The target was the PRC barrel domain of ribosome maturation factor RimM from Rhizobium meliloti.

Target sequence: EDEFFYADLEGLEAVDRTGKSYGSVTGVFDFGAGDLLELKGPGLRPVLIPFTEWSVLEIDLEAGKLVIDPTAAG

Starting minibinder sequence: SEEIERLAEEILDLASEEELVELGRKVRREGDPNSIYLAINVLLKARYEIRRRAEEGGRMSRRERVEQLKRTVEEYGVTADQLRIIIALLREMQ

Predicted complex (target, then binder):
């Protein structure tokens, strides 16, 4: 299903296809120019990524994981 | 850095929050580099934080707003080069 509440995304671990962690989702924001996920983790610089099908490849609420493609950000 | 601070100050002088939103939407539509789109959103995040703080009962001075923008830009790793590109794009919109 593609229906969910953005609050359900908070706390998911963001990983790429190789399993590298980019931290956890700390929020979903729209500052007026489109939806973004905020990722934070210990020792990691915070990151914003576009909340699009090109950047967010899979959402697995049961596993607590979000699969991303960080290379789409440039 | 002092360069980031100067560029942040210039952006605050050059563009309202609304104009920055308009630029973000334009850059996204036109397929410009995602790194610029994301940098614009870091600036918008800082502007949101300024507004939220004002809603908690205090206006921020100009110096405080510049410092907030600088801090957020540096925290999220936005570079001086990205800020220069954003300034150029904002001027082009004017």
């Amino acid at each position: 299903e593609d229906e969910f509440f953005y609050a359900d995304l908070e706390g998911l671990e963001a990983v790429d296809r190789t399993g590298k962690s980019y931290g956890s989702v700390t929020g979903v924001f729209d500052f007026g120019a489109g939806d973004l996920l905020e990722l934070k983790g210990p020792g990691l610089r915070p990151v914003l990524i576009p909340f699009t099908e090109w950047s967010v490849l899979e959402i697995d609420l049961e596993a607590g994981k979000l699969v991303i493609d960080p290379t789409a950000a440039g | 850095s002092e360069e980031i601070e100067r560029l942040a100050e210039e952006i605050l002088d050059l563009a309202s929050e609304e104009e920055l939103v308009e630029l973000g939407r334009k850059v996204r539509r036109e397929g410009d580099p995602n790194s610029i789109y994301l940098a614009i959103n870091v600036l918008l995040k800082a502007r949101y934080e300024i507004r939220r703080r004002a809603e908690e009962g205090g206006r921020m001075s100009r110096r405080e707003r510049v410092e907030q923008l600088k801090r957020t830009v540096e925290e999220y790793g936005v570079t001086a080069d990205q800020l220069r590109i954003i300034i150029a794009l904002l001027r082009e919109m004017q």

Every statement about binding here is a prediction drawn from a modeled interface, with structures and outcomes alike computed rather than measured.

The first trial made the replacement R25V in helix 2 of the binder, where Arg25 had hydrogen-bonded to the backbone of target Gly32 and rested against target Ala33. Predicted binding was about the same, so the starting design remained the running best. Valine kept the contact with Ala33 but could not form the hydrogen bond, which suggested that this bond contributed little.

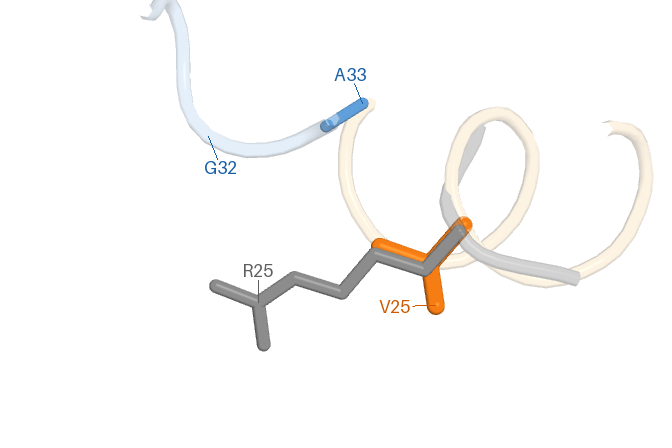
R25V is shown near target Gly32 and Ala33, with the old side chain in gray, the new one in orange and target residues in blue. The close-ups each come from a single predicted structure, whose polar contacts are dashed; the text counts only contacts that most of the models share.

Trial 2 introduced L44P in helix 3, at a leucine that lay against the ring of target Phe31. The replacement was predicted to diminish binding greatly and was dropped. Proline still touched Phe31, while contacts shifted at binder Val21, Asn34 and Tyr37. Proline lacks the backbone amide hydrogen that helps hold a helix together, so it probably strained helix 3 as well as fitting the ring less well.

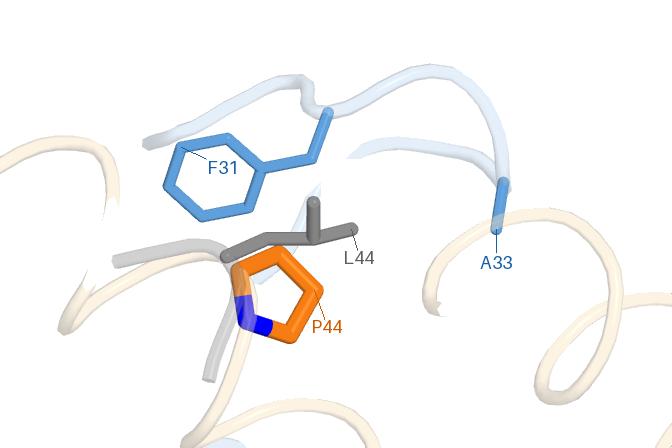
L44P is shown with target Phe31 and Ala33.

In trial 3, R28H changed a helix 2 arginine that only grazed target Ala33 and Thr52. The variant came out about level with the running best in the prediction and was not kept. Histidine brushed the same residues just as lightly, so there was apparently little to gain or lose from the exchange.

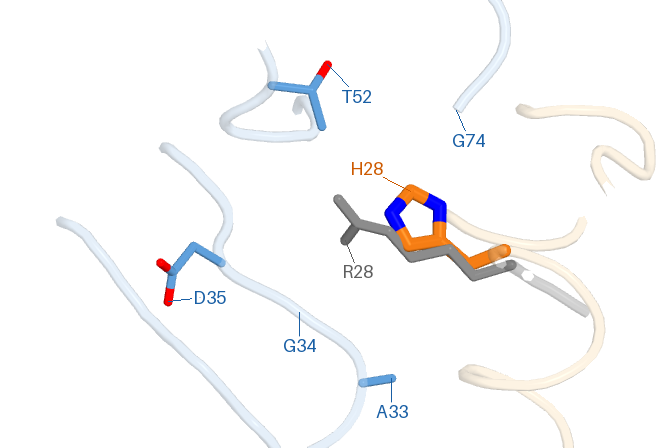
R28H is shown among target Ala33, Gly34, Asp35, Thr52 and Gly74.

Trial 4 tested K45W in helix 3, where Lys45 had leaned on target Phe31 and formed a salt bridge with target Glu38. The predicted effect was negative, and lysine stayed. Tryptophan spread across target Phe29, Phe31, Glu38 and Leu48, but offered no positive charge. The broader contact probably could not make up for leaving a carboxylate without its partner.

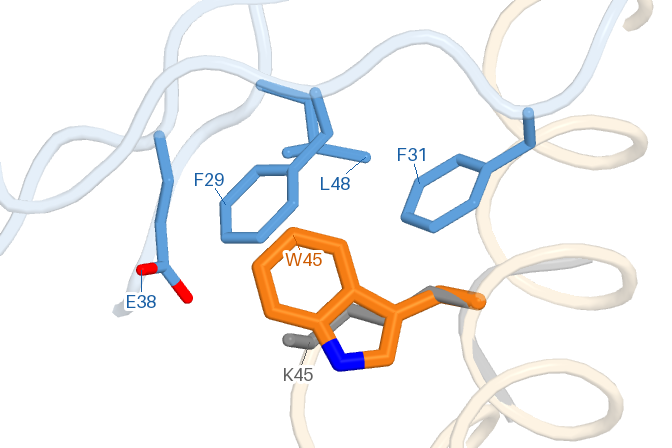
K45W is shown with target Phe29, Phe31, Glu38 and Leu48.

One turn earlier in that helix, trial 5 made N41V at an asparagine that touched target Leu36. This variant was expected to be a much weaker binder and was set aside. Valine reached target Phe31 and Leu48 as well as Leu36, so the contacts alone did not explain the loss. Its branch close to the backbone may have suited the helix, or the available space, poorly.

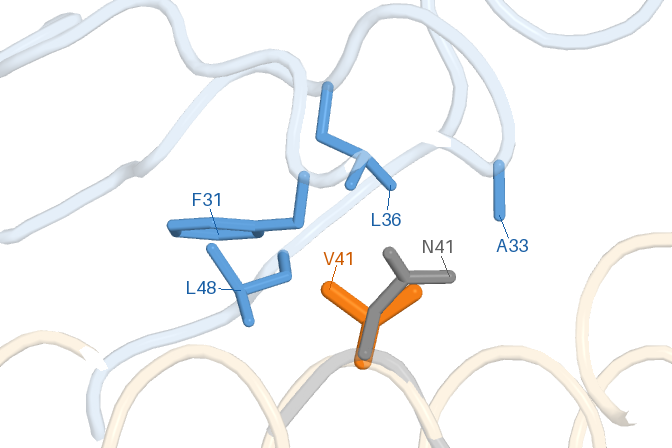
N41V is shown with target Phe31, Ala33, Leu36 and Leu48.

The replacement in trial 6, G24V, added a side chain in helix 2 where glycine had scarcely reached target Ala33. The predicted effect was neutral, and the running best was unchanged. Valine settled against Ala33, while binder Tyr37 gave up its packing there and met target Leu36. These and other nearby gains and losses may have canceled out.

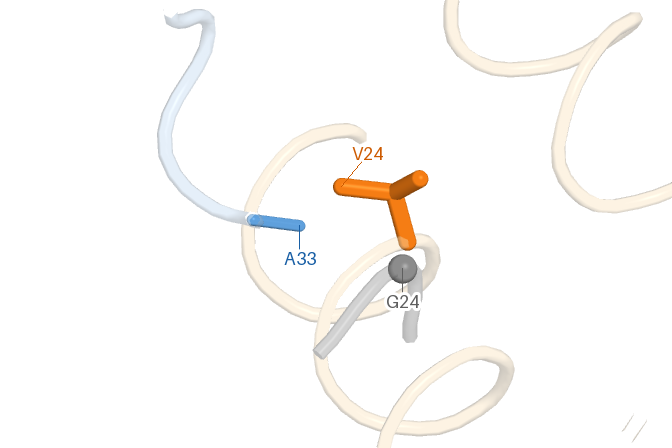
G24V is shown beside target Ala33.

Trial 7 made A8V in helix 1, at an alanine with no lasting contact with the target. It came out ahead in the prediction and became the running best, so Val8 was carried forward. Valine made no steady contact either, and the interface offered no explanation. The larger side chain might have improved packing within the binder itself.

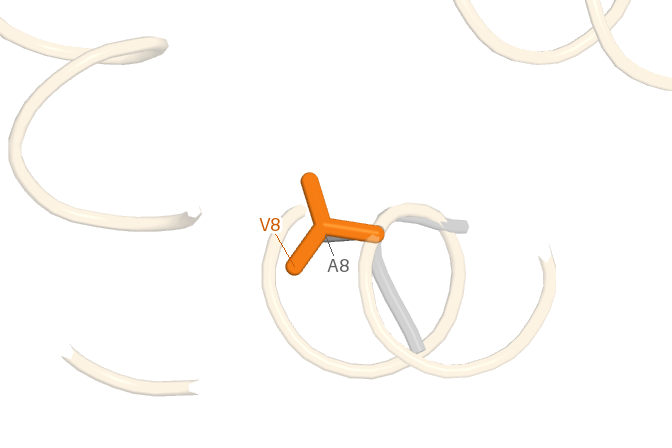
A8V is shown with no target residue close enough to be drawn.

Trial 8 used L44I to exchange the binder leucine on target Phe31 for its isomer. The variant fell behind the running best in the prediction and was discarded. Isoleucine still met Phe31, and other contacts appeared, including one between binder Lys45 and target Phe29. Since the two side chains match in size and are both hydrophobic, the likely cause was shape, or isoleucine's lower preference for a helix.

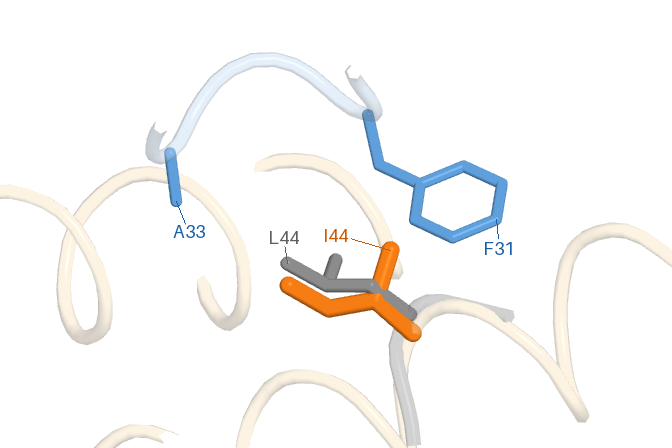
L44I is shown next to target Phe31 and Ala33.

In trial 9, L44K put a charged side chain in place of the same leucine facing target Phe31. The predicted effect was strongly negative, and leucine was retained. The binder could not be placed on the target with confidence, so no new contacts could be described. A flexible, charged lysine was plausibly a poor substitute for leucine's hydrophobic fit against the ring.

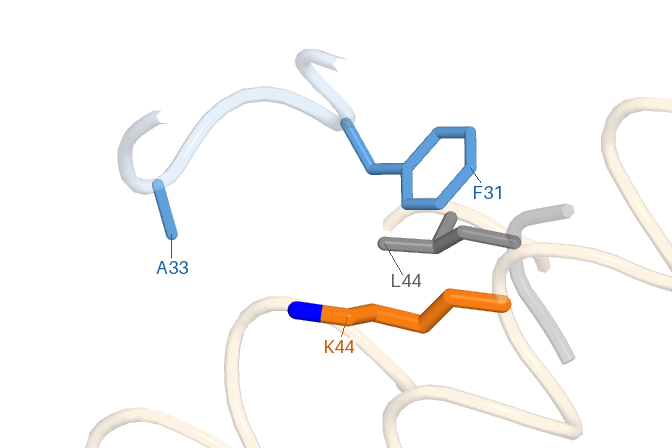
L44K is shown with target Phe31 and Ala33.

Trial 10 made S35N near the start of helix 3, where serine had no persistent contact with the target. The replacement was predicted to diminish binding and was not adopted. Asparagine also found no steady partner on the target, so the contacts left this result unexplained.

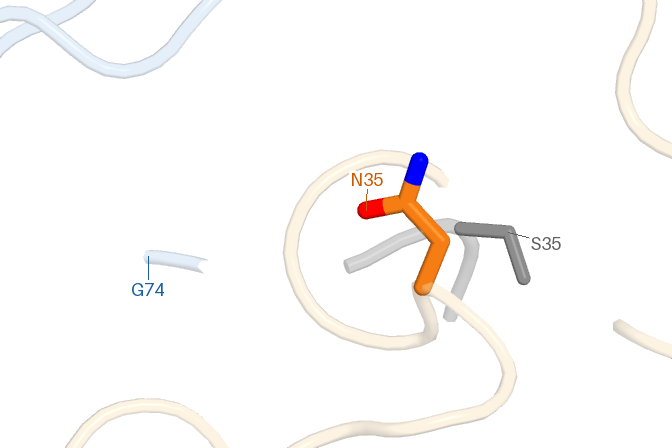
S35N is shown near target Gly74.

With E67A, trial 11 removed a negative charge from a helix 4 position that did not regularly touch the target. Predicted binding hardly moved, and glutamate stayed. Alanine likewise remained outside the interface, suggesting that this charge mattered little to recognition.

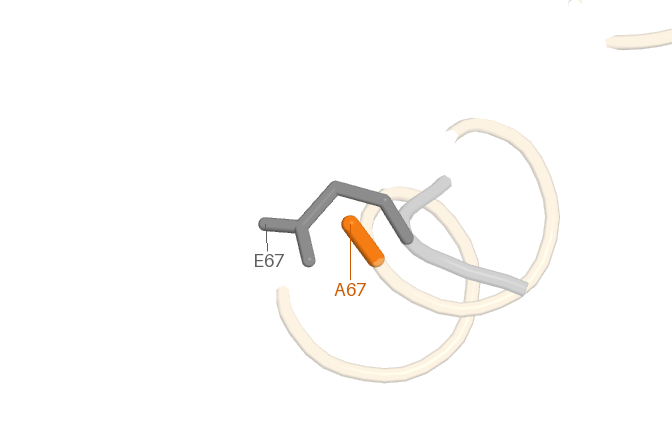
E67A is shown without target residues, as none lay close enough to draw.

Trial 12 combined Y48R in helix 3 with A88E in helix 5. Binder Tyr48 had rested on target Phe31, whereas Ala88 had no stable target contact. The pair was predicted to boost binding, and both replacements joined Val8 in the running best. Arg48 kept the contact with Phe31 and added a hydrogen bond to the backbone of target Asp30, while Glu88 did not engage the target. The backbone of binder Glu75 also regained a hydrogen bond to target Arg45. Arginine can lay its stem along a ring while its tip donates hydrogen bonds, which offered a plausible reason, but neither replacement was tested alone.

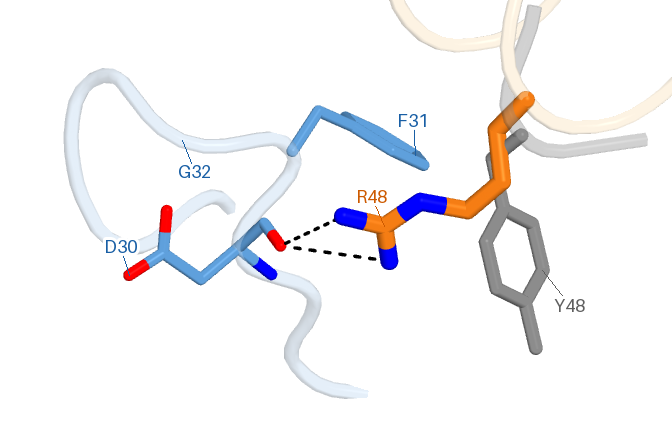
Y48R is shown with target Asp30, Phe31 and Gly32.

In trial 13, Y76F removed the hydroxyl from a helix 4 tyrosine that hydrogen-bonded to target Glu38 and sat against target Pro46 and Leu48. The variant was expected to be a weaker binder, so tyrosine was kept. Phenylalanine preserved the ring contacts and added target Val47, but lost the hydrogen bond. As with K45W, the likely cost was depriving Glu38 of a polar partner.

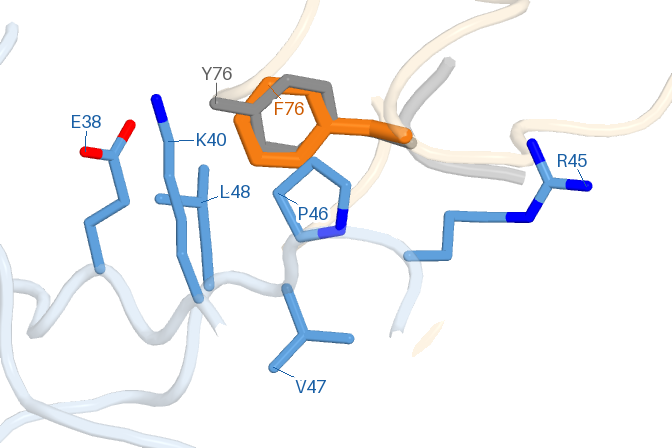
Y76F is shown with target Glu38, Lys40, Arg45, Pro46, Val47 and Leu48.

Trial 14 paired E75L with Y76Q in helix 4. Binder Glu75 had touched target Pro46 and bonded through its own backbone to target Arg45, while Tyr76 engaged target Glu38, Pro46 and Leu48. The pair came out behind in the prediction and was dropped. Leu75 only skimmed Arg45. Gln76 touched Leu48 and hydrogen-bonded to its backbone, but lost Glu38 and Pro46. Helix 3 also shed contacts, including that of binder Leu44 with target Phe31. The binder had probably loosened its seating, though the effect could not be assigned to either replacement.

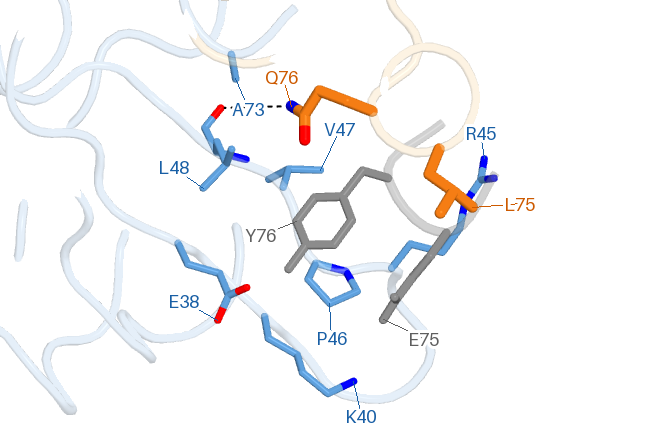
E75L and Y76Q are shown with target residues including Glu38, Arg45, Pro46 and Leu48.

Trial 15 brought two positive charges into helix 3 through N34R and L38K. Binder Asn34 had lightly brushed target Pro50, Ala72, Ala73 and Gly74, and Leu38 had nestled against target Leu48, Ile49, Pro50 and Ala73. Together the replacements were predicted to diminish binding sharply, and neither was kept. Arg34 held no steady contact. Lys38 retained Leu48 and Ile49 and hydrogen-bonded to the backbone of target Pro70, but lost Pro50 and Ala73. This largely nonpolar patch probably accommodated charge poorly, although the share of each replacement was unknown.

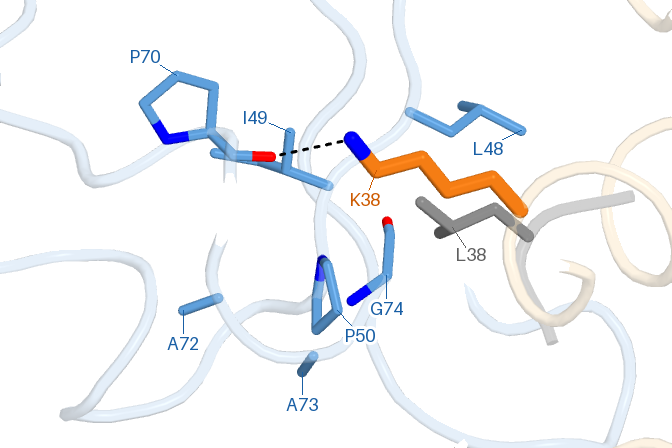
L38K is shown with target residues including Leu48, Ile49, Pro50, Pro70 and Ala73.

In trial 16, N34L alone changed the binder asparagine that skirted target Pro50 and the stretch from Ala72 to Gly74. The predicted effect was positive, and Leu34 entered the running best. Leucine packed against target Pro50 and Thr71, and binder Arg28 gained a hydrogen bond to the backbone of target Ala73. Meanwhile, binder Leu38 let go of Pro50, and binder Tyr37 of target Leu36. A nonpolar side chain probably complemented the proline ring better than an amide had.

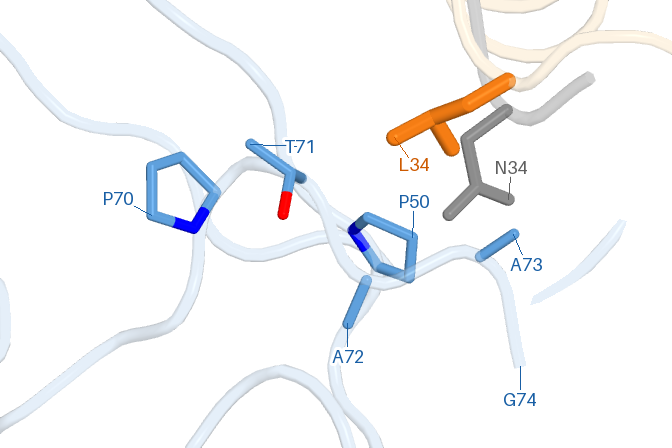
N34L is shown with target Pro50 and the segment from Pro70 to Gly74.

Trial 17 applied L44I to this running best, in which Leu44 still lay on target Phe31. The variant came out far behind in the prediction, and leucine remained. Isoleucine again touched Phe31, binder Asn41 now reached that residue too, and binder Arg48 gained a hydrogen bond to its backbone. These added contacts did not explain the loss. As in trial 8, branching next to the backbone probably fitted this helical site poorly.

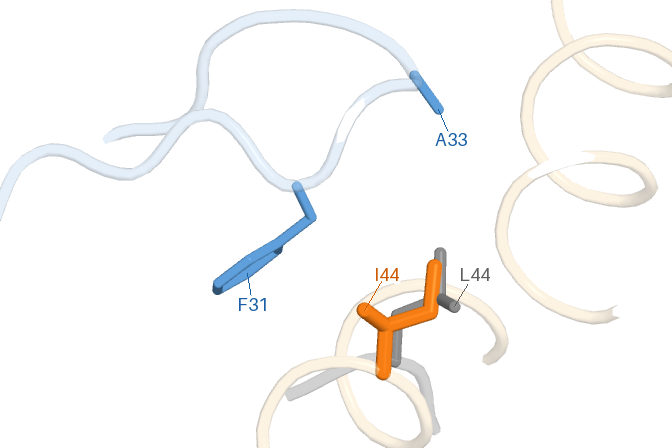
L44I is shown alongside target Phe31 and Ala33.

The best design overall came from trial 16 and carried A8V, N34L, Y48R and A88E. It was expected to be a much stronger binder than the start, and its interface was modeled with confidence.

Final sequence: SEEIERLVEEILDLASEEELVELGRKVRREGDPLSIYLAINVLLKARREIRRRAEEGGRMSRRERVEQLKRTVEEYGVTADQLRIIIELLREMQ

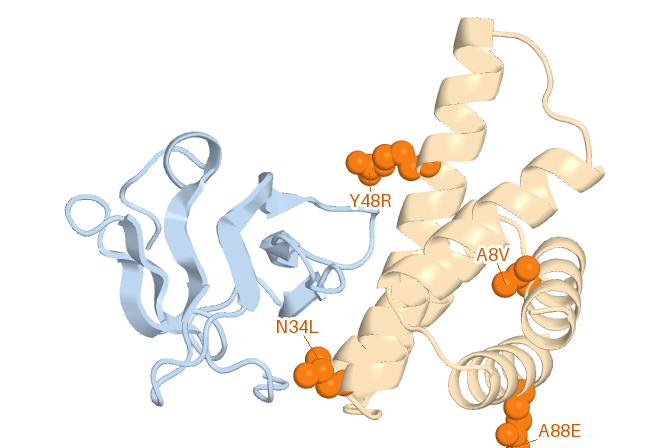
The whole final complex is shown with the target in pale blue, the binder in pale orange and the side chains that differ from the start as orange spheres.

Taken together, the predictions favored an interface carried by binder helix 3, with support from helices 2 and 4. Around target Phe31, they preferred leucine at binder position 44 over every alternative tried, and asparagine over valine at position 41, beside target Leu36. Arginine at binder position 48 reached both Phe31 and the target backbone, though its predicted benefit was seen only together with Glu88. Target Glu38 was best served by two polar partners, the charge of binder Lys45 and the hydroxyl of binder Tyr76, whose ring also covered target Pro46 and Leu48. The nonpolar patch around target Leu48 and Pro50 favored leucines at binder positions 34 and 38. Binder Val21 and Tyr37 met the target loop at Gly32 and Ala33 but were never varied, while positions 24, 25 and 28 tolerated the replacements tried. Among binder residues without steady target contacts, Val8 and Ser35 were preferred.

The predictions argued against proline, isoleucine or lysine at binder position 44, valine at 41, paired positive charges at 34 and 38, and the removal of either partner of target Glu38. On this target they favored side chains of matching shape and polarity over those that simply touched more residues.